Researcher: The target is an MmcQ-like protein: MMTHKELEEYLLGFPNTWLDFPFGEGTSVYKVGHKETGEGKMFGLIADGSDPLRVSLKCDPQLAETLREKYESVQPGYHLNKKHWNTIICTGQLPDEEIKDLARLSYNLVAS

The starting nanobody, numbered sequentially along the chain, is: QVQLQESGGGLVAAGGSLRLSCAASGNTDNIYFTGWYRQAPGKERELVASIYSDGIINYADSVKGRFTISRDNAKNTVYLAMASLKPEDTAVYYCAAIVDDWDDSGDNYLGMSQYWGQGTQVTVSS

Predicted starting complex, target first:
């Protein structure tokens, strides 16, 4: 099972990304864009201290619906646009590699 | 797109008060969160007060009891009332909004974006 730190390292491995705390303490927010100007969009959020780990990712609405129907651990985005964001509870129902694939898809949606 | 303009900064003696304003324009209907941040010379920018669209308010420990955030939805303006000011409150104060962003047509969701004002200087003299 992937840790917060391992997932964070994966998210920050994408080009032009940085960690920020725009909501203050408690939520790690991963942005893509122009760090030097502060211009960027969120592509991932991790609820700090969550156990199981909870990560929110942007998702194509049709895929998001399919994932929610198939996986109990995939839920509508918590305090996010529920059509376009999923919150994944990292129980092991989705393997770590699948969560990483969804993170890459989120990055690609936001960075394009 | 959202544009933010801060105002109300200035020079004030220790113990004094100021009220900052953050006026929002553009596509303001989808503002989810507005925060006041400050940055003192040589320090990282820090969140000092915030208000969510549902009215939840948070303060940093360093300003609790002295600063008050409020919102006037009719004016699309968020305020920071600062009382009992101390020299350590000296900083450039920025507002920022987090927005569910949509294209101009309103048909395409672009994601969540953060928009910043240009900042207003607050200087507290001893």
């Amino acid at each position: 099972m992937m840790t917060h730190k391992e997932l964070e390292e994966y998210l920050l491995g994408f080009p032009n990304t940085w960690l920020d705390f725009p909501f203050g303490e408690g939520t790690s927010v991963y942005k893509v864009g122009h760090k030097e100007t502060g211009e960027g969009k969120m592509f991932g959020l991790i609820a700090d201290g969550s156990d199981p780990l909870r990560v929110s990712l942007k998702c194509d609405p049709q895929l998001a619906e399919t994932l929610r129907e198939k996986y109990e651990s995939v839920q509508p985005g918590y305090h996010l646009n529920k059509k376009h964001w999923n919150t994944i509870i990292c129980t092991g129902q989705l393997p770590d590699e699948e969560i990483k694939d969804l993170a890459r898809l989120s990055y690609n949606l936001v960075a394009s | 797109q959202v544009q933010l303009q801060e105002s109300g900064g200035g020079l004030v003696a220790a113990g004094g008060s100021l009220r900052l304003s953050c006026a929002a324009s553009g596509n303001t209907d989808n503002i989810y969160f507005t925060g006041w941040y400050r940055q003192a010379p040589g320090k990282e920018r820090e969140l000092v007060a915030s208000i969510y669209s549902d009215g939840i308010i948070n303060y940093a420990d360093s300003v609790k009891g002295r600063f008050t955030i409020s919102r006037d939805n009719a004016k699309n303006t968020v305020y920071l009332a600062m009382a009992s000011l101390k020299p350590e409150d000296t900083a450039v104060y920025y507002c920022a909004a987090i927005v569910d962003d949509w294209d101009d047509s309103g048909d395409n969701y672009l994601g969540m974006s953060q928009y910043w004002g240009q900042g207003t200087q607050v200087t507290v003299s001893s």

Modeller: All structures and binding outcomes here are predictions, with no experimental measurements behind them.

Researcher: Does Asp100Ser+Leu110Phe+Ser113Asn improve predicted binding, or is it a liability?

Modeller: It's a severe liability. In the starting design, our baseline, these CDR3 residues all meet the target: Asp100 rests against its Asn81, the Leu110 backbone hydrogen-bonds to its Lys58, and Ser113 hydrogen-bonds to its Lys41. The candidate has no reliable pose, and the three mutations can't be judged separately.

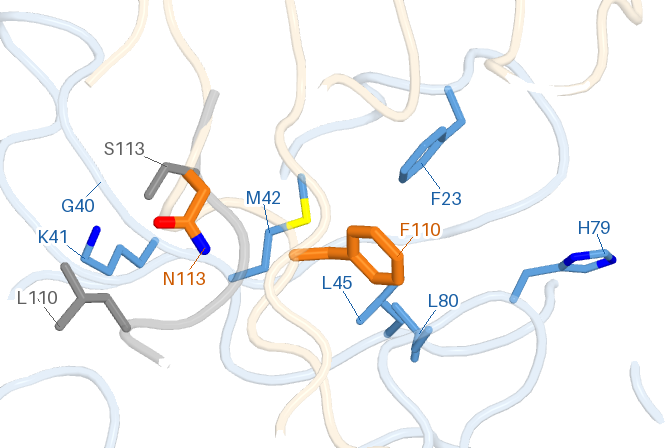
Leu110Phe and Ser113Asn are overlaid on the earlier pose near target Lys41, Met42 and Leu80, with old side chains gray, new ones orange and target residues blue. The close-ups each come from a single predicted structure, whose polar contacts are dashed; the description keeps to bonds found in a majority of the models.

Researcher: Which direction does predicted binding move with Phe33Val?

Modeller: Sharply downward. Phe33 in CDR1 lies against Pro22 and Phe23 of a target loop, and with valine no dependable pose emerges. Aromatic rings pair well with both proline and phenylalanine, and valine probably lacks the reach and flat face to substitute.

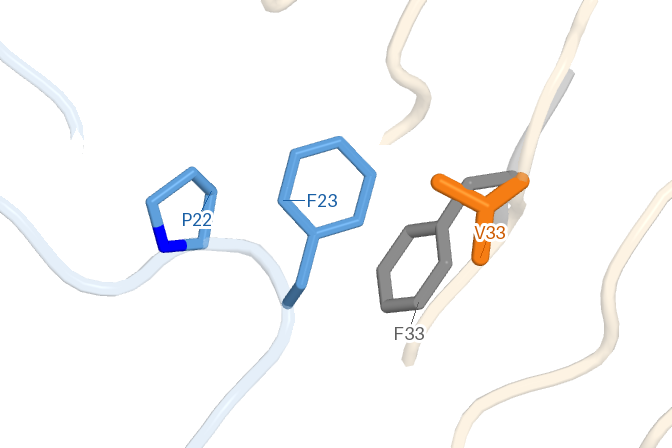
Phe33Val is overlaid on the earlier pose beside target Pro22 and Phe23.

Researcher: Is Tyr109Arg modelled as an improvement or a regression over the baseline?

Modeller: A large regression. Tyr109 in CDR3 nestles against target Lys58, Asn81, His84 and Trp85, and hydrogen-bonds to Trp85. Arginine makes no lasting contact, perhaps because a flexible, positive side chain fits poorly beside a lysine. The binder's Trp102 picks up target His84, but its Asp101 loses a salt bridge to target Lys41.

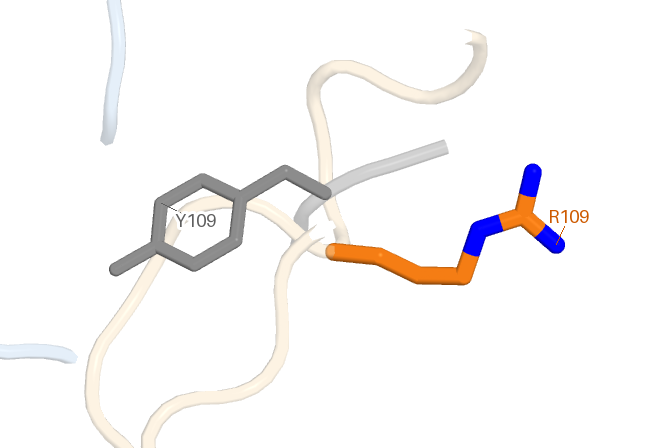
Tyr109Arg is shown with the old binder overlaid on the new pose, with no target residue near enough to draw.

Researcher: Is computed binding enhanced by Asp101Tyr?

Modeller: No, greatly diminished. Tyrosine replaces the CDR3 carboxylate that pairs with target Lys41, and the complex can't be placed with confidence. The lost charge, the added bulk or both could be responsible.

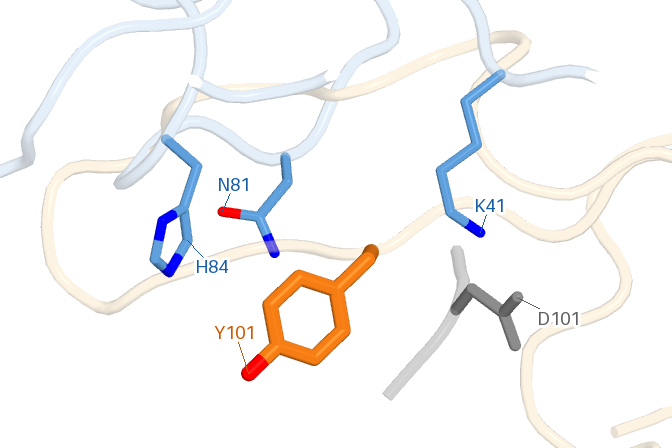
Asp101Tyr is overlaid on the earlier pose near target Lys41, Asn81 and His84.

Researcher: Is the Phe33Ile variant expected to hold the target more tightly?

Modeller: Seemingly not; its grip loosens drastically. Like valine, isoleucine yields no trustworthy pose. Hydrophobicity alone appears insufficient against target Pro22 and Phe23, which suggests that the ring's size or shape matters.

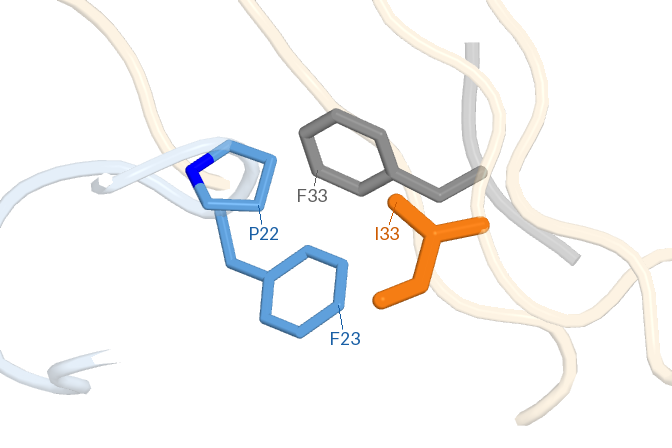
Phe33Ile is shown beside target Pro22 and Phe23.

Researcher: Does Tyr52Trp help or hurt in the predictions?

Modeller: It helps, and becomes the baseline. This CDR2 position leans on target Phe23 both before and after. No new partner appears at this step, but tryptophan's broader ring plausibly covers more of that hydrophobic side chain.

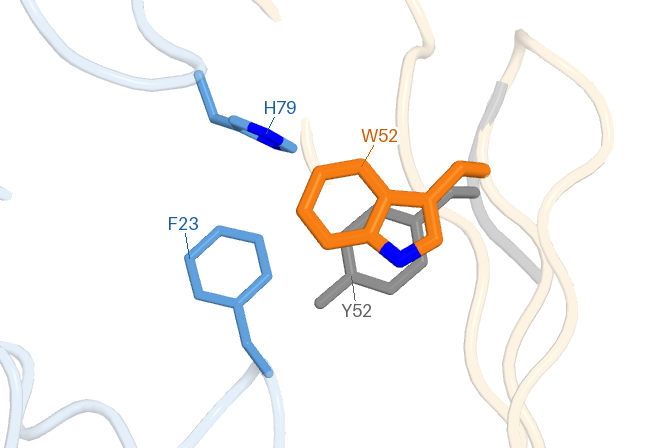
Tyr52Trp is shown with target Phe23 and His79.

Researcher: Which way does modelled binding go with Met112Ile?

Modeller: Upward, so it joins Trp52 in the baseline. Met112 in CDR3 makes a backbone-to-backbone hydrogen bond with target Met42 and sits against Met42, Leu80 and Trp85. Isoleucine keeps all of this except the Leu80 contact, so the contacts don't explain the gain. Its stiffer, branched side chain may steady the backbone against the target's strand.

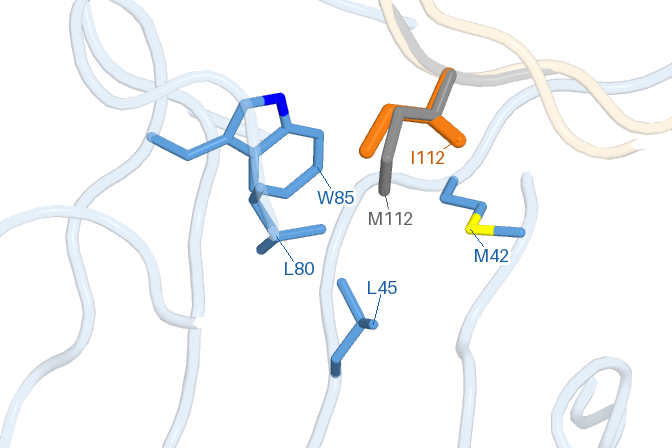
Met112Ile is shown among target Met42, Leu45, Leu80 and Trp85.

Researcher: Against that baseline, is Ile98Val+Gly111Tyr+Ser113Glu a predicted improvement or a regression?

Modeller: A major regression, with a shifted pose. Ile98 in CDR3 touches target Pro22, Phe23 and Met42, whereas valine reaches only Phe23. Gly111 just grazes target Lys58, while tyrosine meets target Lys41 and Val110. Glu113 lies against Lys41 without serine's hydrogen bond. The binder's Asp101 also loses its salt bridge, and its Tyr109 leaves Lys58 and Asn81. The added bulk may displace CDR3, though no single mutation can be blamed.

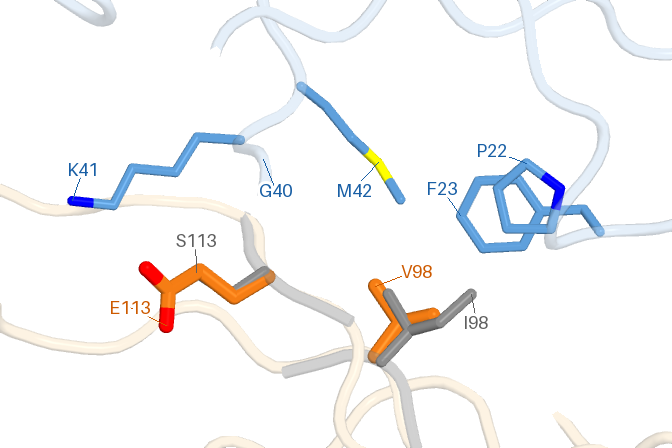
Ile98Val and Ser113Glu are shown near target Pro22, Phe23, Lys41 and Met42.

Researcher: Does Asp100Glu enhance predicted binding?

Modeller: No, it's essentially unaltered, and the baseline stays. Asp100 now only brushes target Asn81, while the longer glutamate rests against it and forms a hydrogen bond. That bond may gain little because it competes with water.

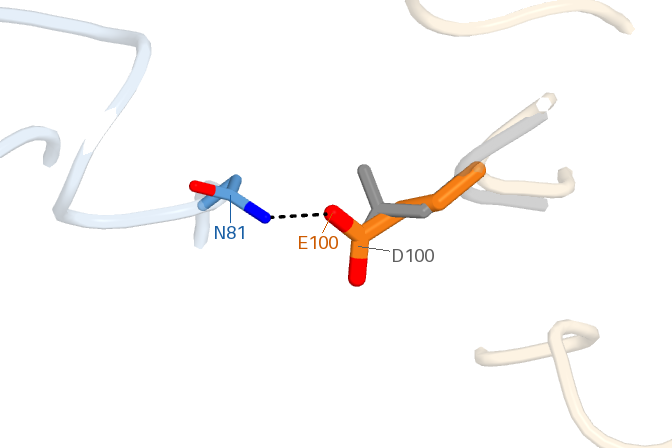
Asp100Glu is shown beside target Asn81.

Researcher: Does the Tyr32Ile+Ile98Val+Trp102Tyr variant hold on more tightly in the model?

Modeller: Seemingly yes, and all three mutations carry forward. In CDR1, Tyr32 lies against target Phe23, whereas isoleucine only skims His79 and Leu80. Val98 keeps Phe23 but gives up Pro22 and Met42. In CDR3, Trp102 hardly reaches target Asn81 and His84, while tyrosine hydrogen-bonds to Asn81. Elsewhere in the binder, Gln114 gains Pro22 and framework Leu47 loses Phe23. The new hydrogen bond may help, but the credit belongs to the set.

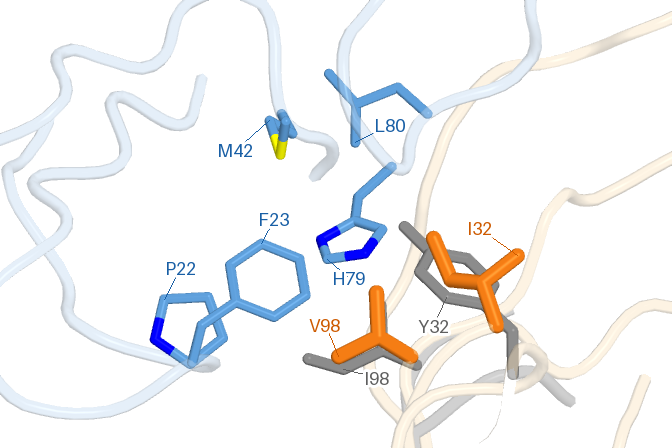
Ile98Val and Tyr32Ile are shown with target Pro22, Phe23, Met42, His79 and Leu80.

Researcher: Is Trp52Leu+Ile56Gly+Ile112Val a predicted benefit or a liability?

Modeller: A heavy liability. In this baseline Trp52 spans target Phe23 and His79, while leucine keeps only a faint touch on His79. Nearby in CDR2, Gly56 loses isoleucine's marginal His79 contact. Val112 retains target Met42 and Trp85, but drops the backbone hydrogen bond and Leu80, which Ile112 reaches in this baseline.

The binder's Ile32, Asp54 and Asp100 gain contacts with Phe23, His79 and the Asn81 backbone, respectively. However, the Asp101 salt bridge, the Leu110 bond to Lys58 and the Gln114 contact with Pro22 all disappear. Shrinking three side chains together probably loosens the fit.

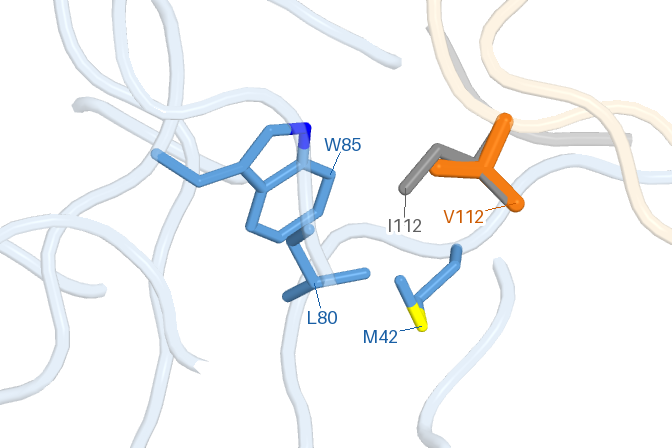
Ile112Val is shown with target Met42, Leu80 and Trp85.

Researcher: Where does computed binding head with Asp100Val?

Modeller: Steeply downward, with no credible pose. Aspartate's slight contact with target Asn81 doesn't explain so large a fall. Since glutamate is tolerated, the CDR3 loop may need an acidic or unbranched residue here to keep its shape.

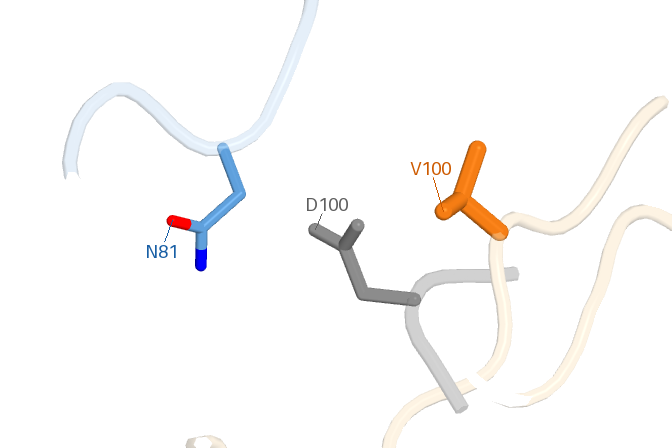
Asp100Val is shown beside target Asn81.

Researcher: Is Trp52Thr predicted to be a step forward or back from the baseline?

Modeller: A long step back. Threonine keeps neither of tryptophan's contacts, with target Phe23 and His79, presumably because it is too short. The binder's Asp100 gains a hydrogen bond to Asn81, but Leu110 loses its bond to Lys58 and Gln114 leaves Pro22, so the effect spreads into CDR3.

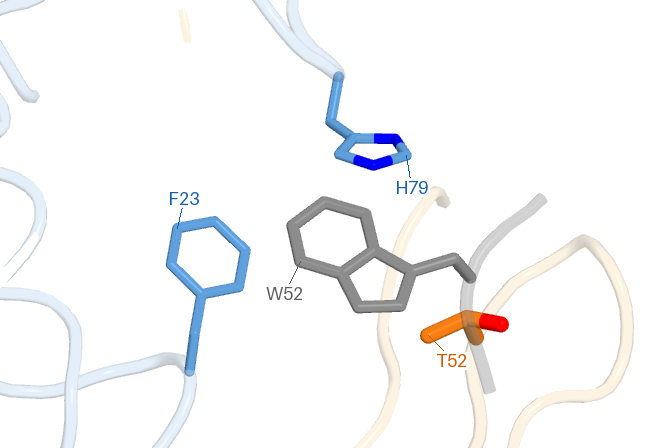
Trp52Thr is shown with target Phe23 and His79.

Researcher: Is modelled binding enhanced by Asp101Glu?

Modeller: No, it's about the same, so Asp101 stays. The salt bridge with target Lys41 gives way to a glancing contact at no evident cost. That bridge therefore looks dispensable. Glutamate, unlike tyrosine, may suffice because it keeps a negative charge nearby without a bulky ring.

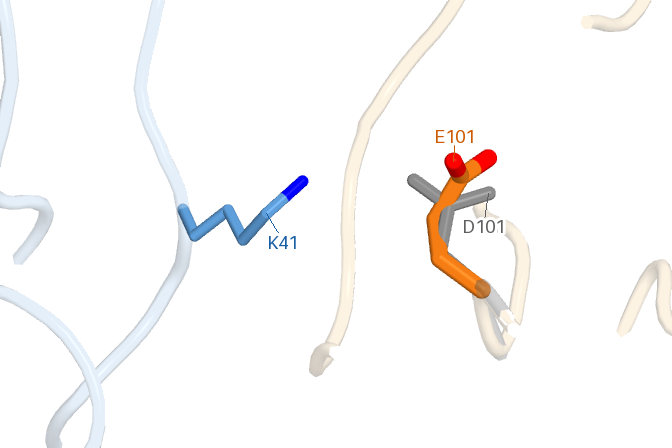
Asp101Glu is shown beside target Lys41.

Researcher: Should we expect a tighter hold from Trp52Ser?

Modeller: Seemingly not; the predicted grip is far looser. Serine makes no stable contact where tryptophan covers target Phe23 and His79. The binder also loses the Asp101 salt bridge and the Leu110 bond to Lys58. Together with threonine, this suggests that a large ring here helps seat the whole interface.

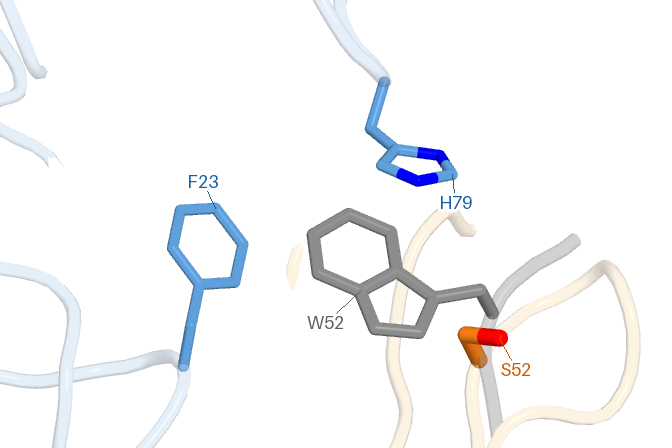
Trp52Ser is shown with target Phe23 and His79.

Researcher: Does Ile32Met improve predicted binding, or is it a liability?

Modeller: Neither; it's neutral and isn't kept. Methionine settles against target Leu80, which Ile32 only skims, but the binder's Ile112 loses its own Leu80 contact. One hydrophobic contact appears to replace another.

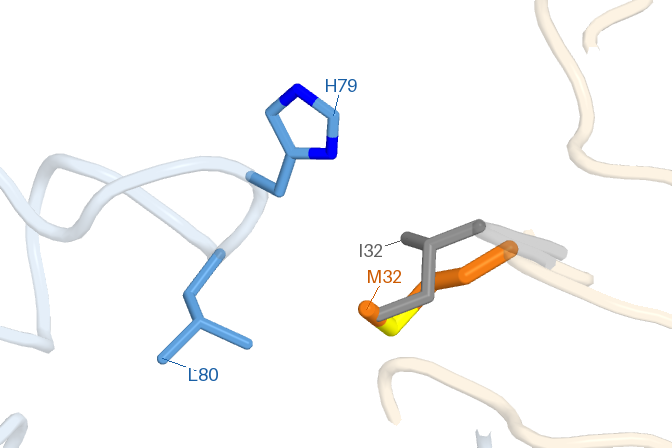
Ile32Met is shown with target His79 and Leu80.

Researcher: Which direction does predicted binding move with Asp100Glu+Asp101Glu+Asn108Ile?

Modeller: Nowhere; it stays flat, and the baseline stands. Glu100 again hydrogen-bonds to target Asn81, and Glu101 trades the Lys41 salt bridge for a light touch. Position 108 in CDR3 has no consistent target contact with either residue. The binder's Ser113 also loses its bond to Lys41, suggesting some latitude in these polar contacts.

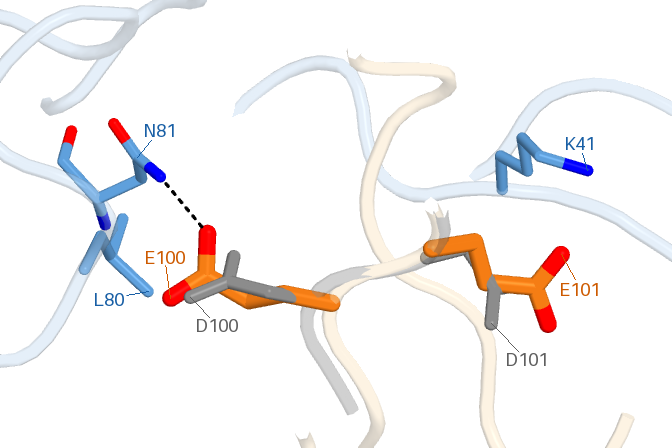
Asp100Glu and Asp101Glu are shown near target Lys41, Leu80 and Asn81.

Researcher: Which design is best overall?

Modeller: The one carrying Tyr32Ile+Tyr52Trp+Ile98Val+Trp102Tyr+Met112Ile. It is predicted to bind far better than the starting design, with a confidently modelled interface: QVQLQESGGGLVAAGGSLRLSCAASGNTDNIIFTGWYRQAPGKERELVASIWSDGIINYADSVKGRFTISRDNAKNTVYLAMASLKPEDTAVYYCAAVVDDYDDSGDNYLGISQYWGQGTQVTVSS

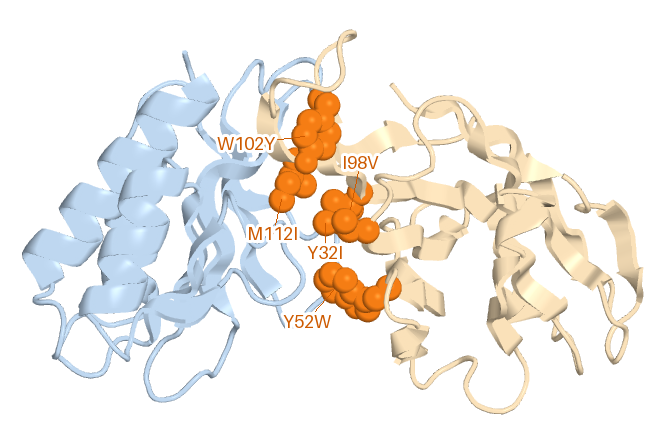
The whole final complex is shown with the target pale blue, the binder pale orange and side chains that differ from the start as orange spheres.

Researcher: What does this target want from a binder?

Modeller: The predictions favor aromatic rings around the target's Phe23: phenylalanine at binder position 33 and tryptophan at 52, which also reaches His79. Val98 adds hydrophobic contact there, while framework Tyr37 hydrogen-bonds to the backbone of target Pro22.

In CDR3, they favor Tyr109 against target Lys58, Asn81, His84 and Trp85, and isoleucine at 112 against Met42, Leu80 and Trp85. The backbone hydrogen bonds from Leu110 to Lys58 and from Ile112 to Met42 look worth preserving. Positions 100 and 101 accept either acidic residue. Further hydrogen bonds link the binder's Asp54, Tyr102, Ser113 and Gln114 to target His79, Asn81, Lys41 and Lys31, though their individual worth is uncertain.

The predictions disfavor small aliphatic residues at 33, small polar ones at 52, arginine at 109, valine at 100 and tyrosine at 101. Added bulk at 110, 111 and 113 is suspect, but appears only in combinations. Above all, they favor keeping the aromatic anchors and the seating of CDR3, since an extra contact alone often brings no computed gain.